The target was mesenchymal stem cell protein DSCD75, or the portion of it with this sequence: MNLWFRLLHLLLCSLFRPKLEAPFGVSRLQYRVLPNDLDSNLHMTNGRYWNIFDLGRLDLILRMGLGKVALREKWAPIVGAGTIQFRRELKPFQRFTLETRLVGWVGTRGIMEQRVLIGPEQKTATRALLITGIYDRRARQFVGMPQMMESIGVVAPPSPALSAAAEALLAADLALKQDHD

Its binding site combined a leucine-rich helical surface with neighbouring strands and loops that carried several positively charged side chains. The starting design was a 63-residue minibinder: PSLEEMRRDFREIRRDAKENLDDIRNHPDPDLDDEGQMQAAYIVVAIIMVADFMIEKLTKLLQ

The predicted pose of the binder on its target:
């Protein structure tokens, strides 16, 4: 129920929020921990974090101008793999900021960083790195950064250098794909 | 943008979203995993709901 509320509220608000610069604009969403986010031990469930993270990536897509393009061209955002680090607990009704940004890419695979920030000092409670992509359902292939940026009238820059953590995530993802059943 | 232009835009969004939902439901892409397909459908349904709401409100304002 409250995930639907957050989603509907995000979609409605995105119409009036300022556009974000593609590809490096930063989404910042303000939320509060709600009872439906918590398990019986008053801890936010692991799955709820992933659901909340989806909202941040959607906000980026909408506010960069990719939302209408994706809808018209039948592009689907996909998460291929990710890692999440928990550093501080979120308390019931805790206000937090969800920060989402693209930090680099390799081929059609984008690396997104998402952070949950709490308190007046905006300390990191949770950090995630994700391998993402945009899948073109018509062409049945992933969309590259040049094509994606061209669709919204932007010339794609070269990818920033990837951090050691991002390179490790890519290596882990590759290893898992080669070690399949 | 005028109220009429906004309503036209949401009607286009709703049409595109409904087409997407039908396509997801009737032609599942074998190259996507089940979670990715369900994620896309859920978001598209939410887009339709917001578009319906906005079209209704804009229609009342234009009367």
């Amino acid at each position: 129920m409250n995930l639907w509320f957050r989603l509907l509220h995000l979609l409605l608000c995105s119409l009036f929020r300022p556009k974000l610069e593609a590809p490096f604009g930063v989404s910042r969403l303000q939320y509060r921990v709600l009872p439906n986010d918590l398990d019986s031990n008053l801890h936010m469930t692991n799955g709820r974090y992933w659901n909340i993270f989806d909202l941040g990536r959607l906000d980026l897509i909408l506010r960069m101008g990719l939302g209408k393009v994706a809808l018209r061209e039948k592009w689907a955002p996909i998460v291929g793999a990710g890692t999440i680090q928990f550093r501080r607990e979120l308390k019931p009704f805790q206000r937090f900021t969800l920060e989402t940004r693209l930090v680099g890419w390799v081929g059609t695979r984008g690396i997104m960083e998402q952070r949950v920030l709490i308190g007046p000092e905006q300390k990191t409670a949770t950090r995630a790195l994700l391998i993402t992509g945009i899948y073109d359902r018509r062409a049945r292939q992933f969309v590259g950064m040049p094509q994606m940026m061209e669709s919204i009238g932007v010339v794609a820059p070269p990818s920033p250098a990837l951090s050691a953590a991002a390179e490790a995530l890519l290596a882990a993802d590759l290893a898992l794909k080669q070690d399949h059943d | 943008p005028s109220l009429e232009e906004m309503r036209r835009d949401f009607r286009e969004i709703r049409r595109d979203a409904k087409e997407n939902l039908d396509d997801i439901r009737n032609h599942p892409d074998p190259d996507l995993d089940d979670e990715g397909q369900m994620q896309a459908a859920y978001i598209v349904v939410a887009i339709i709901m917001v578009a319906d709401f906005m079209i209704e409100k804009l229609t009342k304002l234009l009367q």

All structures and effects on binding described here were predicted by a model, and none should be taken as an experimental result.

The binder's second helix laid nonpolar side chains against target W4, L7, L8, L11 and L12. Its first helix reached target L15, K68, L71, K74 and R137, while the connecting loop met target I78, Y135 and R140. Each variant was built on the best design so far, called the reference, and compared with it. Changes always refer to binder residues.

N20E made the design far less likely to bind, by the model. Binder N20, in the first helix, had formed a hydrogen bond to the backbone of target L71. Glutamate is longer, charged and unable to donate such a bond, which may explain the loss. The variant could not be placed reliably on the target, so its contacts were unknown, and the starting design remained the reference.

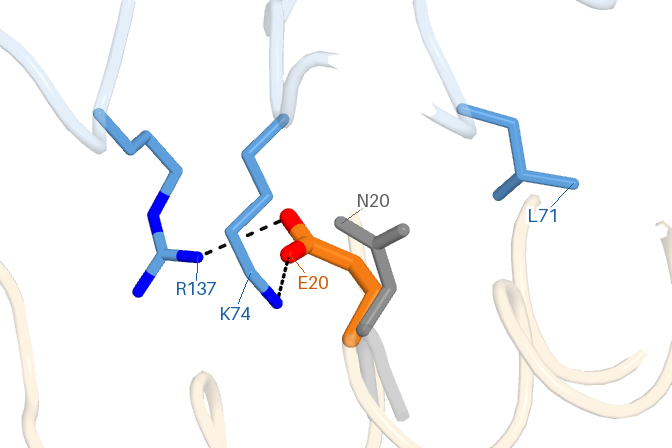
N20E near target L71, K74 and R137, with the old side chain gray, the new one orange and target residues blue. Throughout, dashed lines are the polar contacts of just the one model drawn; the discussion ignores those that don't recur across predictions.

With D16L, predicted affinity rose. The aspartate in the first helix had only grazed target L71 and R72, whereas leucine settled against both. A nonpolar side chain probably suited the target leucine and the hydrocarbon stem of the arginine better. Binder D23 switched its salt bridge from target R137 to K74, and binder I13 eased away from target K68. This variant became the reference.

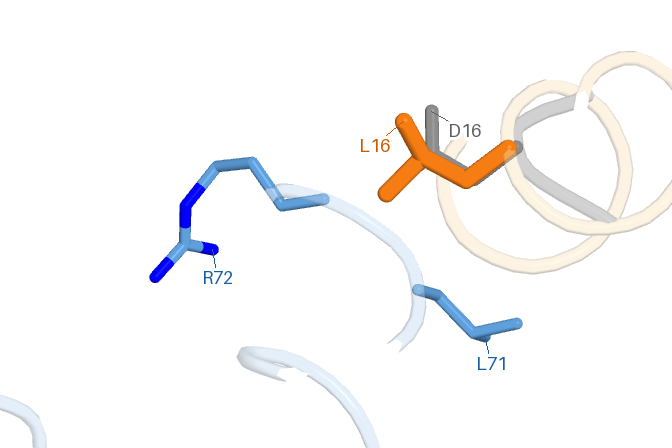
D16L beside target L71 and R72.

I13W/A46I left predicted affinity about the same. Tryptophan in the first helix spread over target L15, L62, G67, K68 and L71, and isoleucine in the second added target L11 to the alanine's partners, W4 and L7. However, binder E19 and D23 lost their salt bridges to target K74, with D23 returning to target R137. Gains and losses may have cancelled, and neither change was kept.

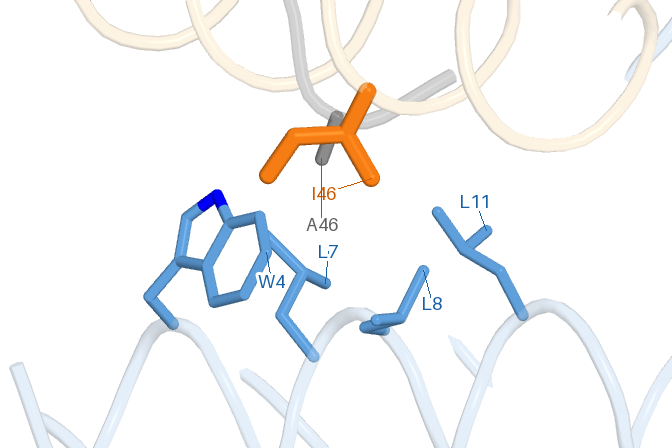
A46I among target W4, L7, L8 and L11.

Predicted affinity fell with D23Y/I47E. Tyrosine lay against target K74, R137 and R138 but gave up the aspartate's salt bridge to K74 and backbone hydrogen bond to R137. In the second helix, glutamate still met target L11 and L71, placing a charge where isoleucine had offered a nonpolar match. Either change could have been costly, and both were dropped.

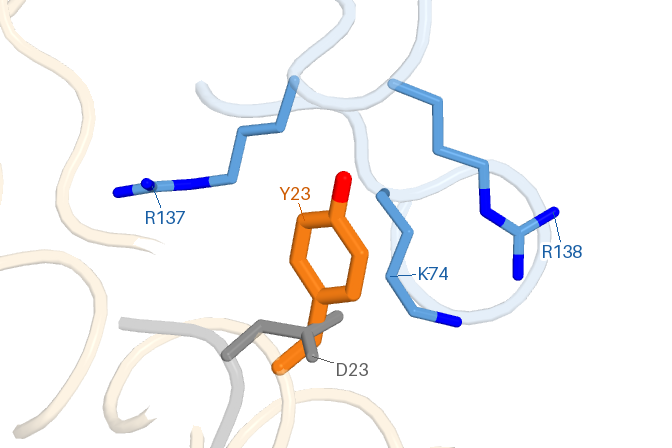
D23Y with target K74, R137 and R138.

The A46W/M49W variant was less likely to bind, by the model. Binder position 46 moved from target W4 and L7 to L3 and L7, while position 49 lost target L8 and scarcely reached W4. The whole binder shifted, separating its L32 from target I78 and its Q39 from target D54. Two large rings were probably too much for this face of the second helix. The reference stood.

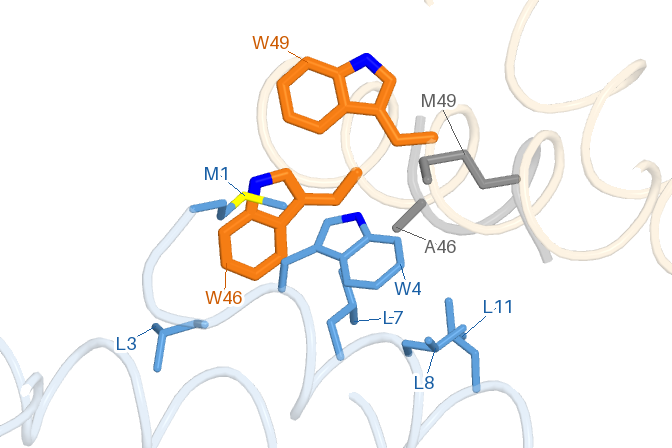
A46W/M49W with target M1, L3, W4, L7, L8 and L11.

G36Q/Y42M raised predicted affinity. In the second helix, methionine rested on target W4 and L7, where the reference's tyrosine had met only W4. Glutamine brushed target I78 and V79 from a position that had lacked any lasting contact. The flexible methionine may have fitted better, and replacing glycine may have steadied the helix, but their shares could not be separated. Both were carried forward.

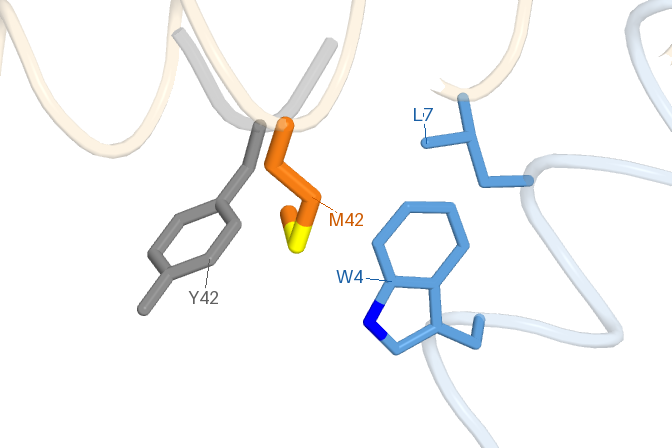
Y42M beside target W4 and L7.

On its own, A46L caused a large fall in predicted affinity. Leucine touched target W4 and L7 just as alanine had, but binder M49 lost target L8, and the salt bridge between binder D31 and target R140 disappeared. Its shape may have disturbed how the helix sat. Size alone was an incomplete explanation, since isoleucine had been tolerated here alongside I13W. Alanine stayed.

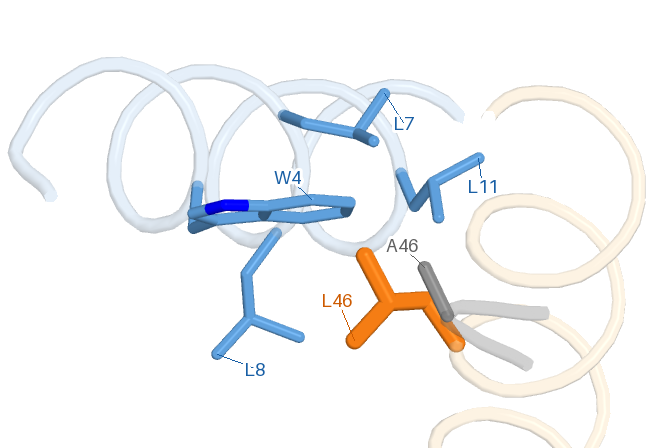
A46L among target W4, L7, L8 and L11.

By the model, E19Y/I24D was far less likely to bind. Binder E19 lost its salt bridge to target K74, and the replacement tyrosine only skimmed target R138. The new aspartate paired with target K74 and R137, but in the binder's loop P30 and L32 lost their hold on target R140 and I78, respectively. The new salt bridges apparently could not offset these losses, and the pair was discarded.

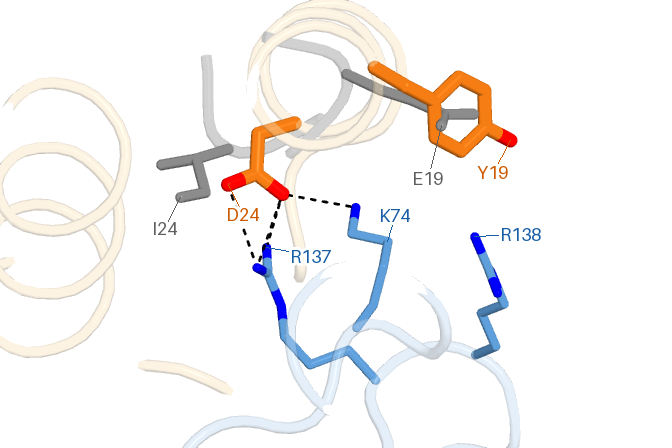
E19Y/I24D near target K74, R137 and R138.

L16N/M42W lowered predicted affinity. Asparagine kept contact with target L71 but lost R72, and tryptophan, despite its size, kept target W4 but lost L7. The result agreed with the earlier advantage of leucine over a small polar residue at binder position 16, although the tryptophan could also have been responsible. Neither was adopted.

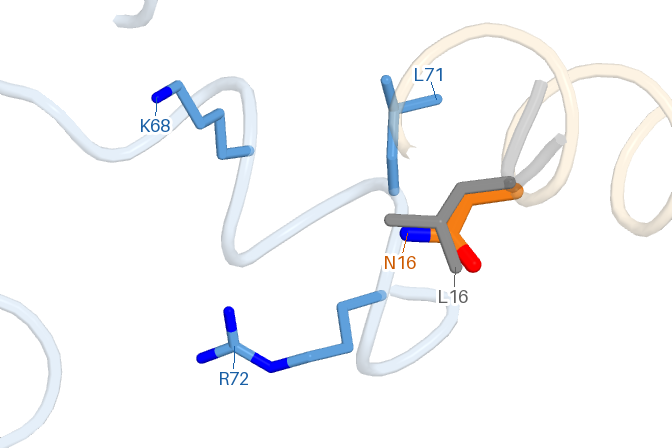
L16N with target K68, L71 and R72.

For N20H/M42I, predicted affinity fell steeply. Histidine leaned on target K74 and lacked the asparagine's hydrogen bond to the backbone of target L71, a residue that binder L16 also stopped covering. Isoleucine reached target W4 but not L7. Loosening around target L71 was a plausible cause, given N20E, but this pair did not isolate it. The reference was unchanged.

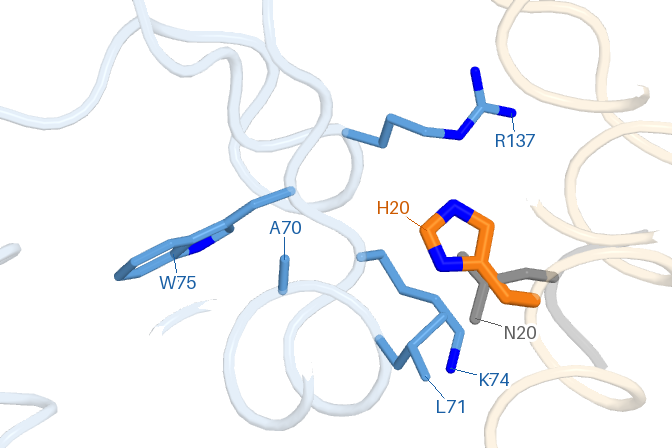
N20H among target A70, L71, K74, W75 and R137.

A40L made the design more likely to bind, by the model. Alanine at this second-helix position had made no consistent contact, whereas leucine extended to target A76 and R137, probably filling unused space. In the loop, binder D29 gained a hydrogen bond to target Y135, and binder L32 came against target R137. The variant became the new reference.

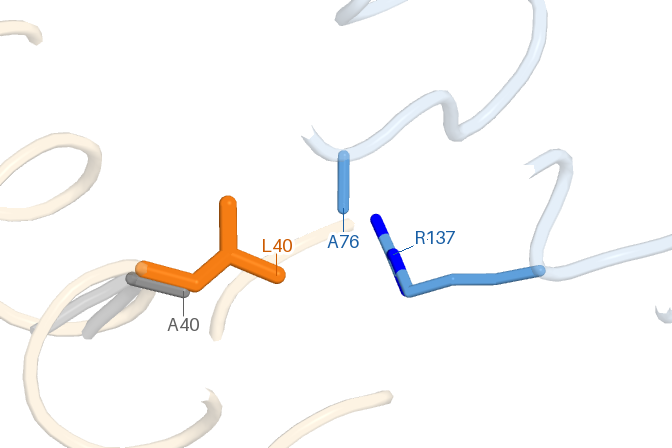
A40L beside target A76 and R137.

With D23Y/F53L, predicted affinity fell. Tyrosine lay along target K74 and R138 without the aspartate's salt bridge to K74. Toward the end of the second helix, leucine hardly reached target L12, which phenylalanine had covered. Both variants containing D23Y thus fared worse, suggesting a preference for negative charge there, though each carried a second possible cause. The pair was set aside.

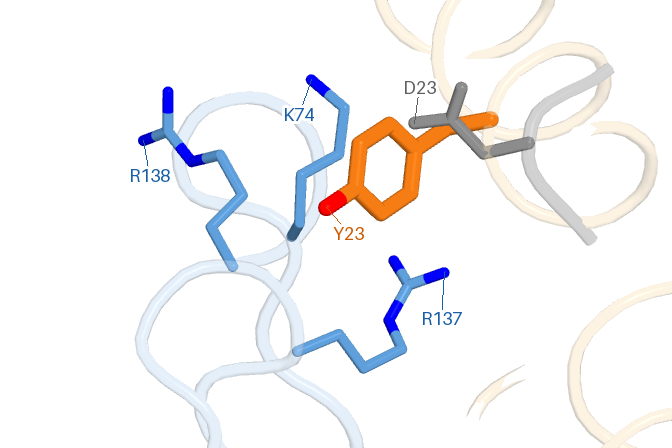
D23Y near target K74, R137 and R138.

Predicted affinity rose with D33T/V45S. Neither residue at binder loop position 33 made sustained contact with the target, and serine in the second helix touched target W4 less than valine had. Elsewhere, binder A17 gained contact with target L71, while binder D29 lost its hydrogen bond to target Y135. These contacts did not explain the improvement. Both changes entered the reference.

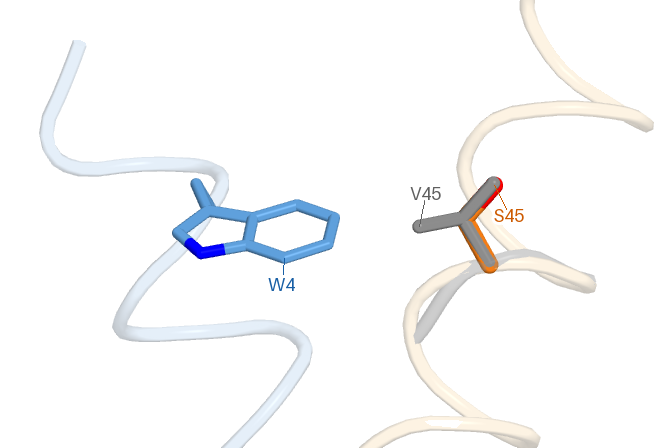
V45S next to target W4.

N20Y was about as likely to bind as the reference, by the model. Asparagine's hydrogen bonds to target R137 and the L71 backbone gave way to one with the backbone of target W75, and the ring rested on L71, K74 and W75. Binder Q36 and L40 lost contact with target I78 and R137, respectively. One backbone bond may have substituted for the other, and asparagine was retained.

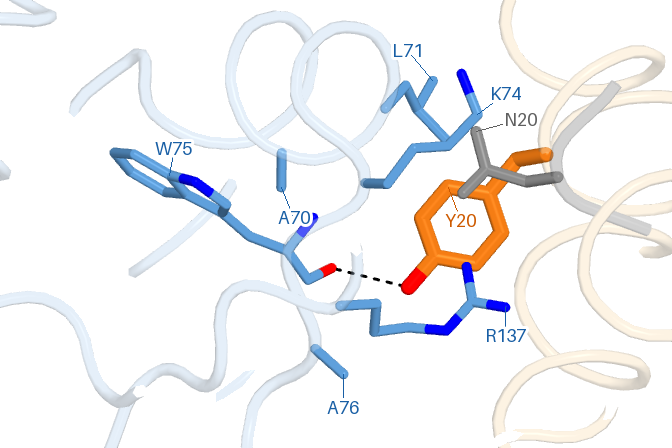
N20Y among target A70, L71, K74, W75, A76 and R137.

N20D/P30R brought a fall in predicted affinity. Aspartate formed a salt bridge with target R137 but lost the bond to the target L71 backbone, as expected for a side chain with asparagine's shape and no donor. In the loop, arginine made only glancing contact with target R140, where proline had nestled, and brought like charges together. Either could have hurt, and neither was kept.

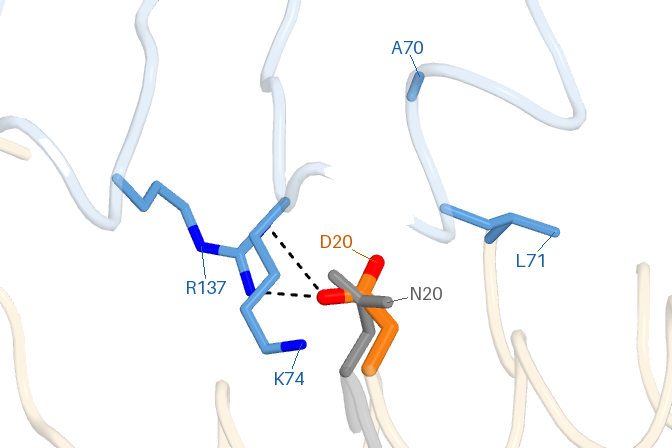
N20D with target A70, L71, K74 and R137.

Under M42E/S45T, predicted affinity held roughly steady. Glutamate preserved methionine's contact with target W4 and added a hydrogen bond to it, while threonine sat more fully against that residue than serine had. The cost of partly shielding a charge from water may have offset these gains. The reference was left as it was.

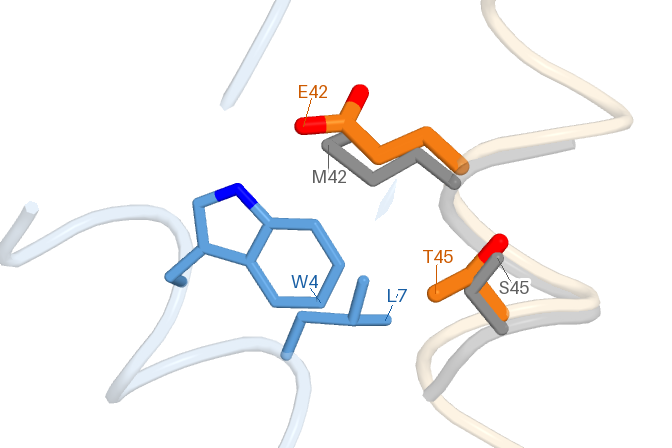
M42E/S45T beside target W4 and L7.

The best design overall carried D16L/D33T/G36Q/A40L/Y42M/V45S. By the model, it was far more likely to bind than the start, and its interface was predicted with confidence. Its sequence was: PSLEEMRRDFREIRRLAKENLDDIRNHPDPDLTDEQQMQLAMIVSAIIMVADFMIEKLTKLLQ

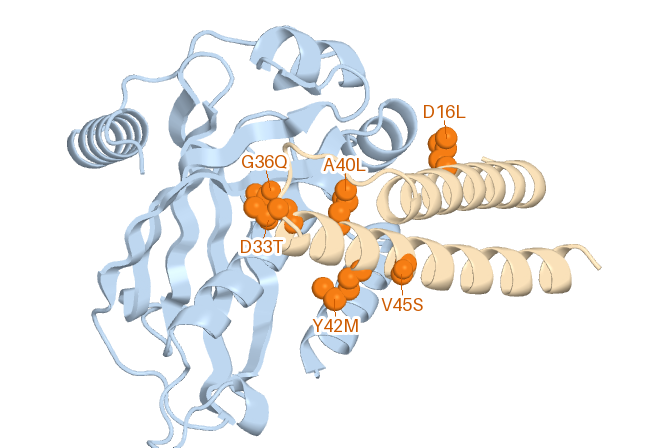
The final complex, with the target pale blue, the binder pale orange and side chains that differ from the start as orange spheres.

Against the target's leucine-rich surface, the predictions favored a nonpolar second helix, with binder A46, I47, M49, V50, F53 and M54 covering the stretch from target W4 to L15. Alanine was the safest choice at binder position 46, where leucine fared badly and tryptophan did poorly together with M49W. Added nonpolar bulk paid off instead at binder positions 16 and 40, where leucines reached target L71 and R72, and A76 and R137, respectively. Binder positions 42 and 45 accepted methionine with serine, or glutamate with threonine, beside target W4.

On the positively charged side, the predictions favored keeping acidic residues at binder positions 19, 23 and 31, facing target K74, R137 and R140, although the first two were changed only in pairs and the third never was. Binder position 20 did best with a neutral side chain that hydrogen-bonded to the target backbone, either asparagine or tyrosine. They argued against acids at that position, and more tentatively against a charge at binder position 47 or trading salt bridges for aromatic contact.